# Editing an antibody against an Ig-like domain

The binder covers a mixed surface of strands and loops, where acidic and basic side chains lie among leucines and valines. The target is an Ig-like domain-containing protein from Osteoglossocephalai, and the binder is an antibody Fv.

Target sequence: MTVEWLRPDLTQANRLVHLYEGHKDRNEAQIKSYRGRTGLFKEELQKGNTSLKLSAVQPSDEGDYKCLIQSDGDVWVI

Starting design: VH: EVQLQESGTELVKPGASVKISCKASGYTSFIPEAHWVKQRPEQGLEWIGYIDLETGVIKYNEKFKVKATLTADQSSSTAYMQLNSLTSEDSAVYFCKRSPGGLAAPEYWGQGTTLTVSS VL: DIELTQSPSSLSASLGGKVTITCKASQDVSKLLGWYQHKPGKGPRLLIHYASSLQPGIPSRFRGSGSGRDYSFSISNLEGGDIATYYCLQLYLDVTFGGGTKLEIK

Predicted starting complex, target first:
Amino acid sequence: MTVEWLRPDLTQANRLVHLYEGHKDRNEAQIKSYRGRTGLFKEELQKGNTSLKLSAVQPSDEGDYKCLIQSDGDVWVI
Amino acid sequence: EVQLQESGTELVKPGASVKISCKASGYTSFIPEAHWVKQRPEQGLEWIGYIDLETGVIKYNEKFKVKATLTADQSSSTAYMQLNSLTSEDSAVYFCKRSPGGLAAPEYWGQGTTLTVSS
Amino acid sequence: DIELTQSPSSLSASLGGKVTITCKASQDVSKLLGWYQHKPGKGPRLLIHYASSLQPGIPSRFRGSGSGRDYSFSISNLEGGDIATYYCLQLYLDVTFGGGTKLEIK
Repeated sequence: MTVEWLRPDLTQANRLVHLYEGHKDRNEAQIKSYRGRTGLFKEELQKGNTSLKLSAVQPSDEGDYKCLIQSDGDVWVI
Repeated sequence: EVQLQESGTELVKPGASVKISCKASGYTSFIPEAHWVKQRPEQGLEWIGYIDLETGVIKYNEKFKVKATLTADQSSSTAYMQLNSLTSEDSAVYFCKRSPGGLAAPEYWGQGTTLTVSS
Repeated sequence: DIELTQSPSSLSASLGGKVTITCKASQDVSKLLGWYQHKPGKGPRLLIHYASSLQPGIPSRFRGSGSGRDYSFSISNLEGGDIATYYCLQLYLDVTFGGGTKLEIK
């Protein structure tokens, strides 16, 4: 199961808010302003809930968010 | 199944403009990003820019900002690239890629549009 | 602009062998780097995303690694179908490809 949270409204090349892949967070490529401030509810992933937890909210966090979910080669968009 | 329909081969004169297209059909709502890539013989790949058909966001490689203009029609899921003031340097294969926007998600590539600029 | 220096520019290797290609960025790209395969007459194909993760359907004999400015890509157990040009791509501040590596198999 792979979960990508993105900011498609940003004009910069890097739009990655949070990456969960291989049963762990992989946020090395995350937009710097989100570092340390994002997470998923890991117990909820098994139930299909991929909600993003965002702490220390800043005005620049306002925008459009997109979640891409992949499981066994299938892709879902939320 | 997602299918891409690109412009056919284009033969144009120096100084002219050309507009090439990339239409997605099938389940297209999850692939709003259209990227354009230039491939000249023996010179590798160059990224030109992208347009997001849902948000309207456009980003150009600065090298191509004057040469190329990206537009789109969201209702037909069609992306366009106009190339201006054509020279022999613009003779290349131009690829369209459609994607959801993340690198982990599947990408859909066209076969390429061959542009030949000759007198 | 971020430049990617890809080495070597060409390779020749034997069936069943292993090759390694490197990609050095002019600045830290924080693993926002992918690896593409490109065969003539076809569109490019993404193999590795976010430096080290395989795209769905890509065999594990393709591997990526690296961080910061220094990235590598390898193909083990080479097959005839691996004849292609391989590119790294970064999407950190802007979007650029490496110069490419042509792979030939004898």

All structures and binding effects here come from prediction, not measurement. Numbering is sequential along each chain. Binder residues are marked heavy or light, and all others belong to the target. Each round is compared with the baseline, the best design so far.

## Round 1: heavy p.Gly102Asn, light p.Tyr92Phe

Heavy Gly102 in CDR-H3 grazes Glu4, Leu6 and Leu68, while light Tyr92 in CDR-L3 grazes Ala13, Asn14 and Lys32. What binding outcome is expected?

Prediction: Likely impaired relative to the baseline. Heavy Asn102 hydrogen-bonds to Glu4 and rests against Leu6, and light Phe92 makes a backbone hydrogen bond with Asn14. These added contacts do not explain the decline, and neither edit is isolated.

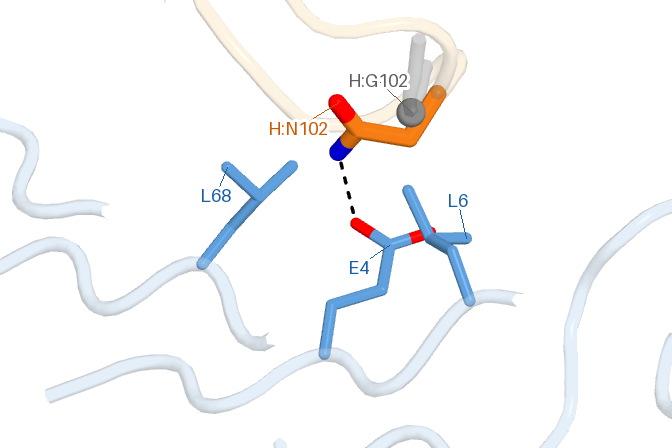
Heavy p.Gly102Asn, old side chain gray and new orange, with target Glu4, Leu6 and Leu68 in blue. Only one of the repeated predictions is pictured each time, with dashes for its possible hydrogen bonds; the text goes by what most predictions agree on, which may be fewer bonds.

## Round 2: light p.His49Tyr, light p.Ser52Asn

Light His49 in the framework lies against Glu21 and hydrogen-bonds to it. Light Ser52 in CDR-L2 hydrogen-bonds to Arg26. How is binding affected?

Prediction: It isn't, really. Light Tyr49 preserves the Glu21 interactions, suggesting that either polar ring serves. Light Asn52 only brushes Arg26, while heavy Ala104 gains a backbone bond to Glu4.

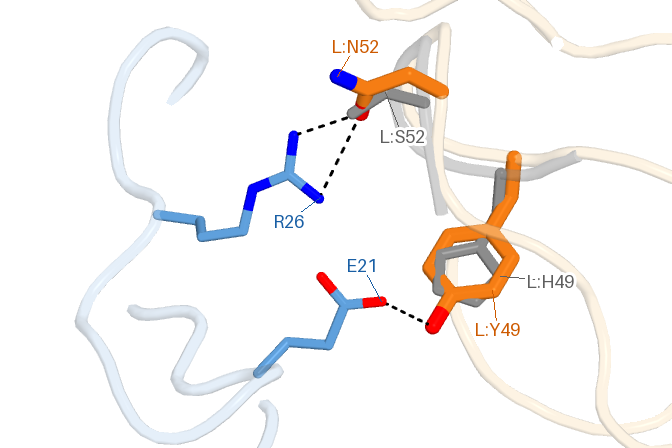
Light p.His49Tyr and p.Ser52Asn with target Glu21 and Arg26.

## Round 3: heavy p.Gly102His, light p.Lys31Arg

Heavy Gly102 skims Glu4, Leu6 and Leu68. Light Lys31 in CDR-L1 forms a salt bridge with Glu28, close to the like-charged Arg26. Do the edits do anything to binding?

Prediction: Yes, they are expected to weaken it greatly. Heavy His102 presses on Leu6 and light Arg31 keeps the bridge, but heavy Ala104 loses its backbone bond to Gln70. The added ring may displace CDR-H3, though the arginine could also contribute.

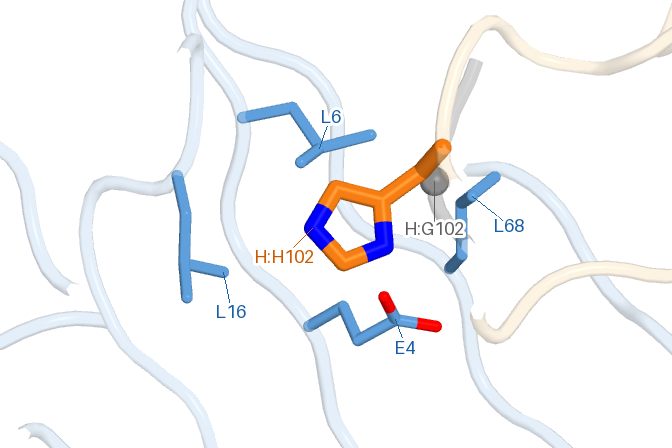
Heavy p.Gly102His with target Glu4, Leu6, Leu16 and Leu68.

## Round 4: light p.Tyr50His, light p.Ser52Asn

Light Tyr50 in CDR-L2 hydrogen-bonds to Glu4 and nestles against it, Leu16, Leu19 and Ala29. Light Ser52 bonds to Arg26. Is this variant an improvement?

Prediction: No, a regression. Light His50 retains only the Leu19 packing, although its backbone and light Asn52 both hydrogen-bond to Arg26. The smaller ring probably fills this largely hydrophobic patch less well, but the edits are not separated.

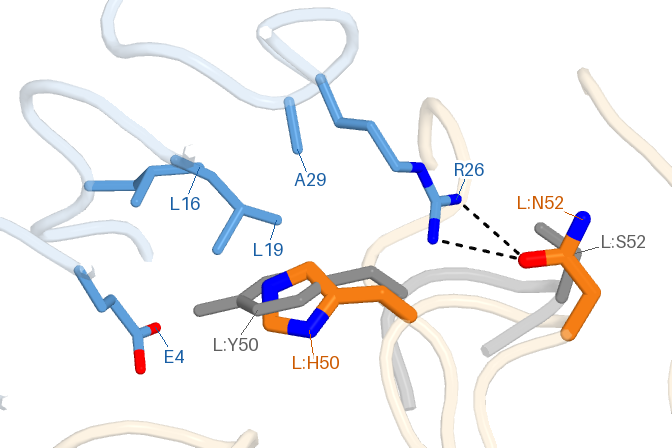
Light p.Tyr50His and p.Ser52Asn with target Glu4, Leu16, Leu19, Arg26 and Ala29.

## Round 5: light p.Ser52Asp

Say aspartate replaces light Ser52, which hydrogen-bonds to Arg26. Gain, loss, or no real change in binding?

Prediction: A computed gain, and the edit joins the baseline. Light Asp52 forms a salt bridge with Arg26. Its longer side chain plausibly presents oxygen well to the arginine, though this comparison cannot separate charge from geometry.

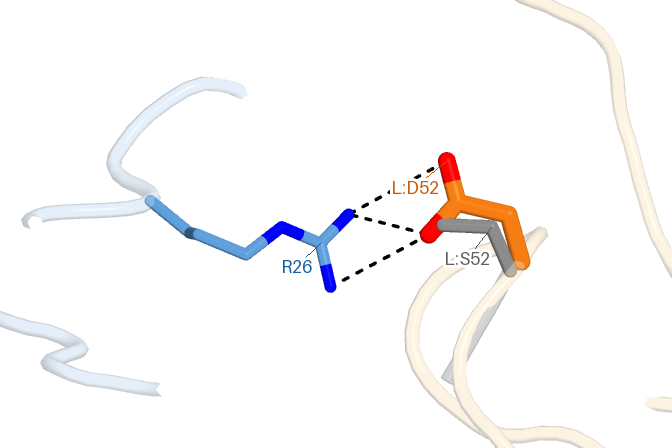
Light p.Ser52Asp with target Arg26.

## Round 6: heavy p.Tyr50Glu, light p.Leu91Tyr

Heavy Tyr50 in CDR-H2 leans on Arg15 and hydrogen-bonds to it. Light Leu91 in CDR-L3 bonds to Asn14, backbone to backbone. What binding outcome is expected?

Prediction: Likely comparable to the baseline, which stays. Heavy Glu50 forms a salt bridge with Arg15, and light Tyr91 keeps the backbone bond. Heavy Glu33 already pairs with Arg15, so another acid may merely offset the lost ring.

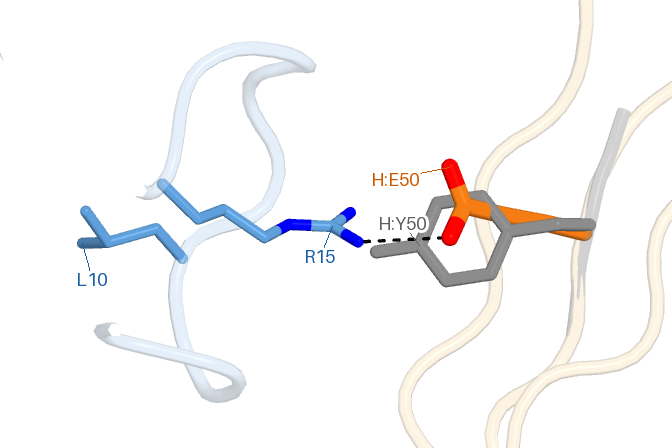
Heavy p.Tyr50Glu with target Leu10 and Arg15.

## Round 7: heavy p.Lys59Glu, heavy p.Gly102Tyr

Heavy Lys59 in CDR-H2 lightly contacts Thr11 and Ala13, as heavy Gly102 does Glu4, Leu6 and Leu68. How is binding affected?

Prediction: Negatively, by a large computed margin. Heavy Glu59 forms a salt bridge with Arg15, and heavy Tyr102 settles against Ala13 and Arg15. Heavy Leu103 loses its backbone bond to Glu4, suggesting that CDR-H3 rearranges, although either edit could be responsible.

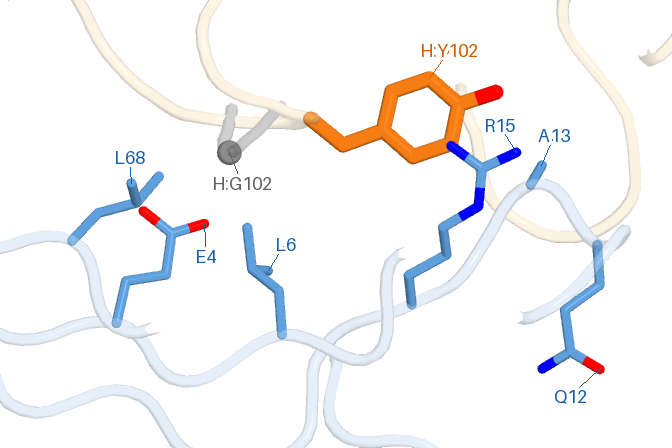
Heavy p.Gly102Tyr with target Glu4, Leu6, Gln12, Ala13, Arg15 and Leu68.

## Round 8: heavy p.Gly102Ala, heavy p.Leu103Phe

Heavy Gly102 brushes Glu4, Leu6 and Leu68, and the backbone of heavy Leu103 bonds to Glu4. Do these edits affect binding at all?

Prediction: Yes, modelled binding weakens greatly. Heavy Ala102 makes only glancing contacts, heavy Phe103 has no stable partner, and heavy Ala104 loses contacts with Glu4 and Gln70. Every replacement of heavy Gly102 accompanies a decline, so the loop may need glycine's small size or backbone freedom, although a second edit is always present.

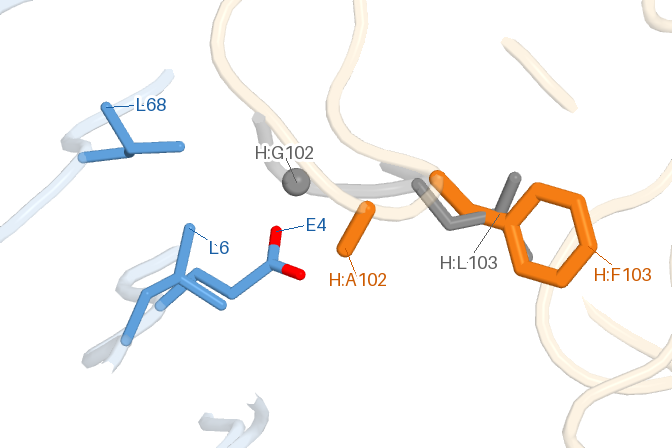
Heavy p.Gly102Ala and p.Leu103Phe with target Glu4, Leu6 and Leu68.

## Round 9: heavy p.Leu103Phe, light p.Pro56Gln

Heavy Leu103 bonds to Glu4 through its backbone, and light Pro56 in CDR-L2 just reaches Gln70. Does this variant improve binding?

Prediction: Yes, a modelled improvement, and both edits carry forward. Heavy Phe103 keeps the backbone bond and light Gln56 rests on Gly73, while light Leu91 loses its bond to Asn14. The new packing may help, but credit cannot be divided. Phenylalanine is tolerated here, which points to heavy p.Gly102Ala as the likelier problem in round 8.

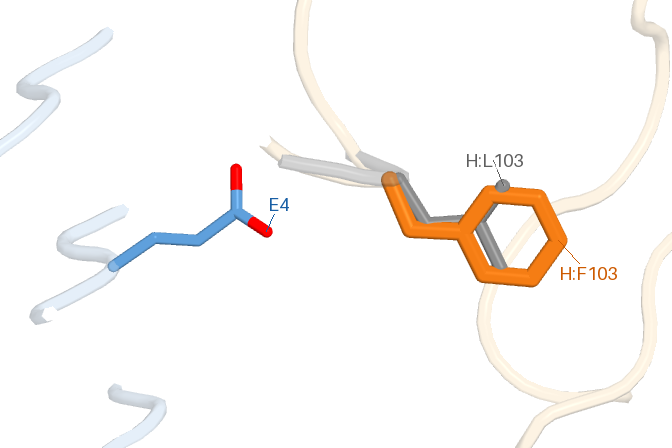
Heavy p.Leu103Phe with target Glu4.

## Round 10: light p.Ser53Thr

Say threonine replaces light Ser53 in CDR-L2, which hydrogen-bonds to Glu21 and Arg26. Gain, loss, or no real change?

Prediction: No real change, so serine stays. Light Thr53 still bonds to Arg26 but trades the Glu21 hydrogen bond for packing, apparently an even exchange.

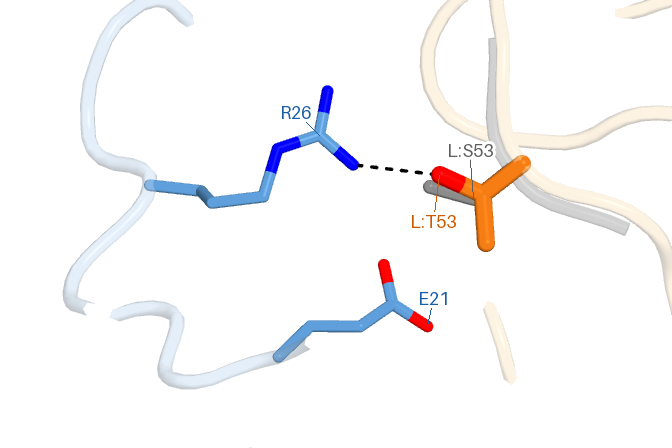
Light p.Ser53Thr with target Glu21 and Arg26.

## Round 11: heavy p.Gly101Ala, heavy p.Ala104Gly

In CDR-H3, the backbone of heavy Gly101 bonds to Arg15. Heavy Ala104 sits against Glu4, with backbone bonds to Glu4 and Gln70. What binding outcome is expected?

Prediction: Likely much impaired relative to the baseline. Heavy Ala101 meets Pro8 instead of Arg15, heavy Gly104 keeps only the Gln70 bond, and heavy Pro100 loses its backbone bond to Lys66. Together the edits probably disturb the loop shape that aligns these bonds.

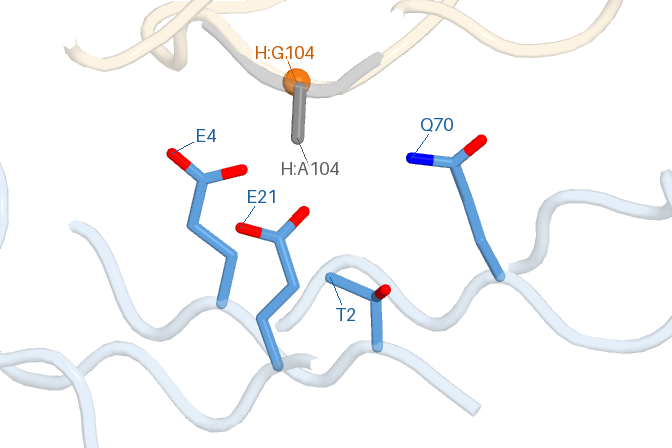
Heavy p.Ala104Gly with target Thr2, Glu4, Glu21 and Gln70.

## Round 12: heavy p.Ala105Gly, light p.Tyr92Ser

Heavy Ala105 in CDR-H3 grazes Glu4, Leu68 and Gln70. Light Tyr92 now shares a backbone bond with Asn14. How is binding affected?

Prediction: Positively, as modelled, and both edits enter the baseline. Heavy Gly105 makes little contact, and light Ser92 keeps the bond. Heavy Phe30 gains packing against Val75, while heavy Ala104 loses its Glu4 packing and Gln70 bond. Smaller residues may let the loops settle, but the contacts offer no clear explanation.

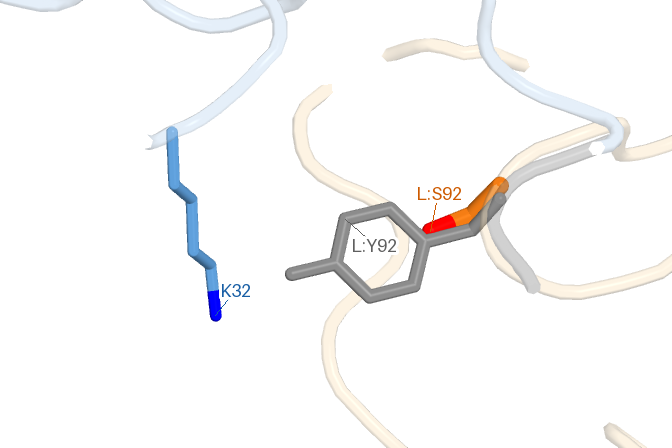
Light p.Tyr92Ser with target Lys32.

## Round 13: heavy p.Ala104Asn, light p.Gln56Asn

The backbone of heavy Ala104 bonds to Glu4, and light Gln56 lies against Gly73. Do the edits do anything to binding?

Prediction: Yes, they are expected to weaken it sharply. Heavy Asn104 loses the bond and only skims Thr2, Glu4, Leu19, Glu21 and Gln70, while light Asn56 scarcely reaches Gly73. The first may be too bulky and the second too short.

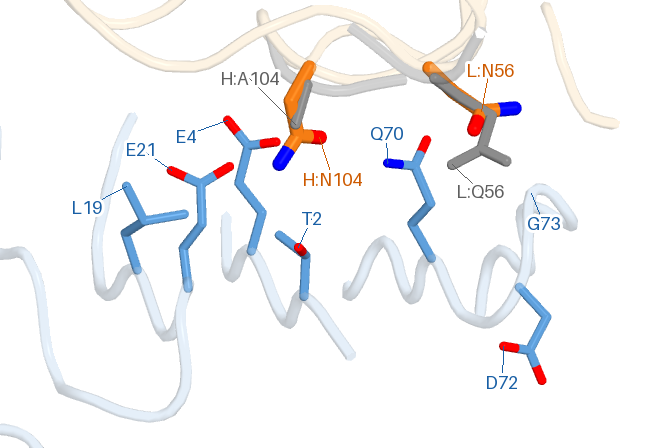
Heavy p.Ala104Asn and light p.Gln56Asn with target Thr2, Glu4, Leu19, Glu21, Gln70, Asp72 and Gly73.

## Round 14: light p.Asp52Asn

Light Asp52 forms a salt bridge with Arg26. Is the asparagine variant an improvement?

Prediction: No, computed binding is neither better nor worse, and aspartate stays. Light Asn52 hydrogen-bonds to Arg26, suggesting that in this baseline a well-placed oxygen suffices without a full charge.

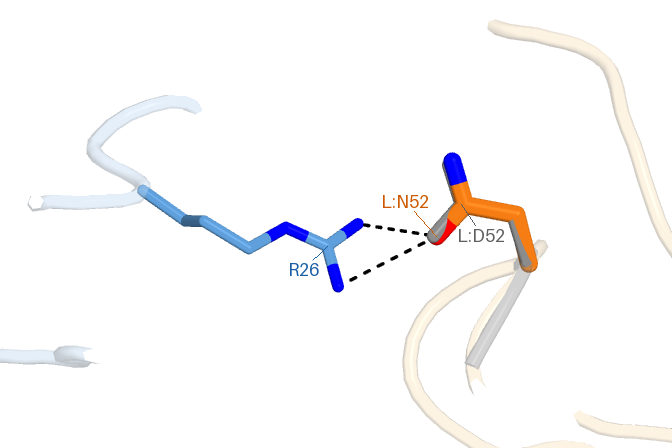
Light p.Asp52Asn with target Arg26.

## Round 15: light p.Leu91Glu

Say glutamate replaces light Leu91, now in faint contact with Ala13 and Asn14. Gain, loss, or no real change?

Prediction: Loss. Light Glu91 makes the same faint contacts, so these do not explain it. An unpaired charge near the interface may be costly to strip of water.

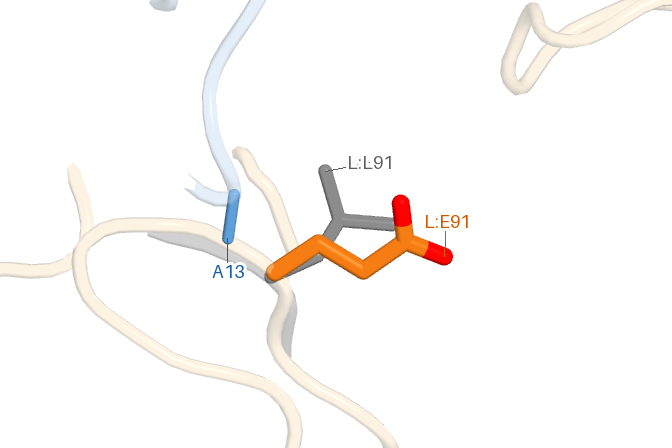
Light p.Leu91Glu with target Ala13.

## Round 16: heavy p.Lys59Gly, heavy p.Pro106Glu

Heavy Lys59 now lies along Thr11 and Gln12, and heavy Pro106 in CDR-H3 rests on Val75. What binding outcome is expected?

Prediction: Likely comparable to the baseline, which stays. Heavy Gly59 has no lasting contact, and heavy Glu106 only brushes Gln70. Heavy Phe30 loses its Val75 packing, while heavy Tyr50 regains packing against Arg15. The lost contacts may be dispensable or compensated.

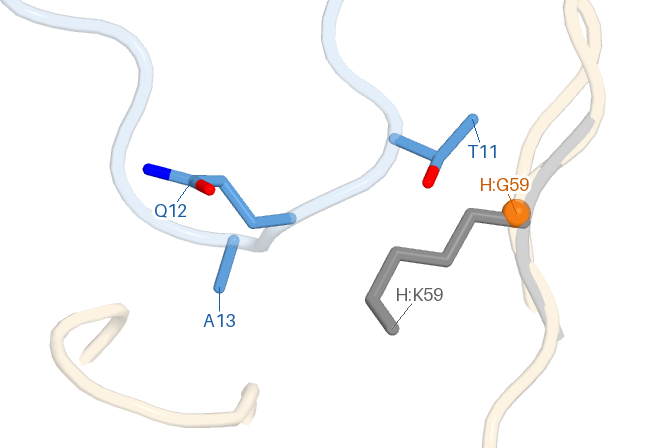
Heavy p.Lys59Gly with target Thr11, Gln12 and Ala13.

## The final design

The best design comes from round 12 and carries heavy p.Leu103Phe and p.Ala105Gly with light p.Ser52Asp, p.Pro56Gln and p.Tyr92Ser. Its predicted binding is far better than that of the start, and its interface is modelled with confidence.

Final sequence: VH: EVQLQESGTELVKPGASVKISCKASGYTSFIPEAHWVKQRPEQGLEWIGYIDLETGVIKYNEKFKVKATLTADQSSSTAYMQLNSLTSEDSAVYFCKRSPGGFAGPEYWGQGTTLTVSS VL: DIELTQSPSSLSASLGGKVTITCKASQDVSKLLGWYQHKPGKGPRLLIHYADSLQQGIPSRFRGSGSGRDYSFSISNLEGGDIATYYCLQLSLDVTFGGGTKLEIK

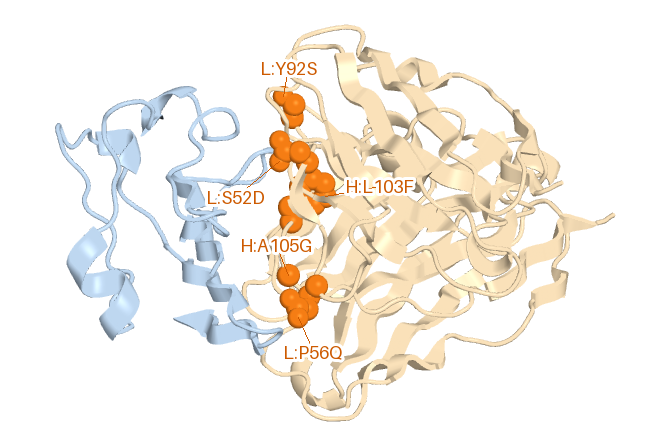
The final complex, target pale blue and binder pale orange, with side chains that differ from the start as orange spheres.

## What this target wants

The predictions favor a CDR-H3 that binds largely through its backbone: heavy Pro100 to Lys66, heavy Gly101 to Arg15, and heavy Phe103 and Ala104 to Glu4. Small residues appear to support this fit, with glycine at heavy 101, 102 and 105 and alanine at heavy 104.

On the light chain, they favor tyrosine at light 50 over Leu16 and Leu19, aspartate or asparagine at light 52 facing Arg26, and a small hydroxyl side chain at light 53. Light Gln56 and light Ser92 are favored too, each as part of a pair of edits. Salt bridges from heavy Glu33 to Arg15 and light Lys31 to Glu28 persist, though neither is tested by removing the charge.

The predictions disfavor any replacement tried at heavy 102, a smaller ring at light 50 and an acid at light 91, with only the last tested alone. New side-chain contacts do not appear to repay the loss of CDR-H3's backbone fit.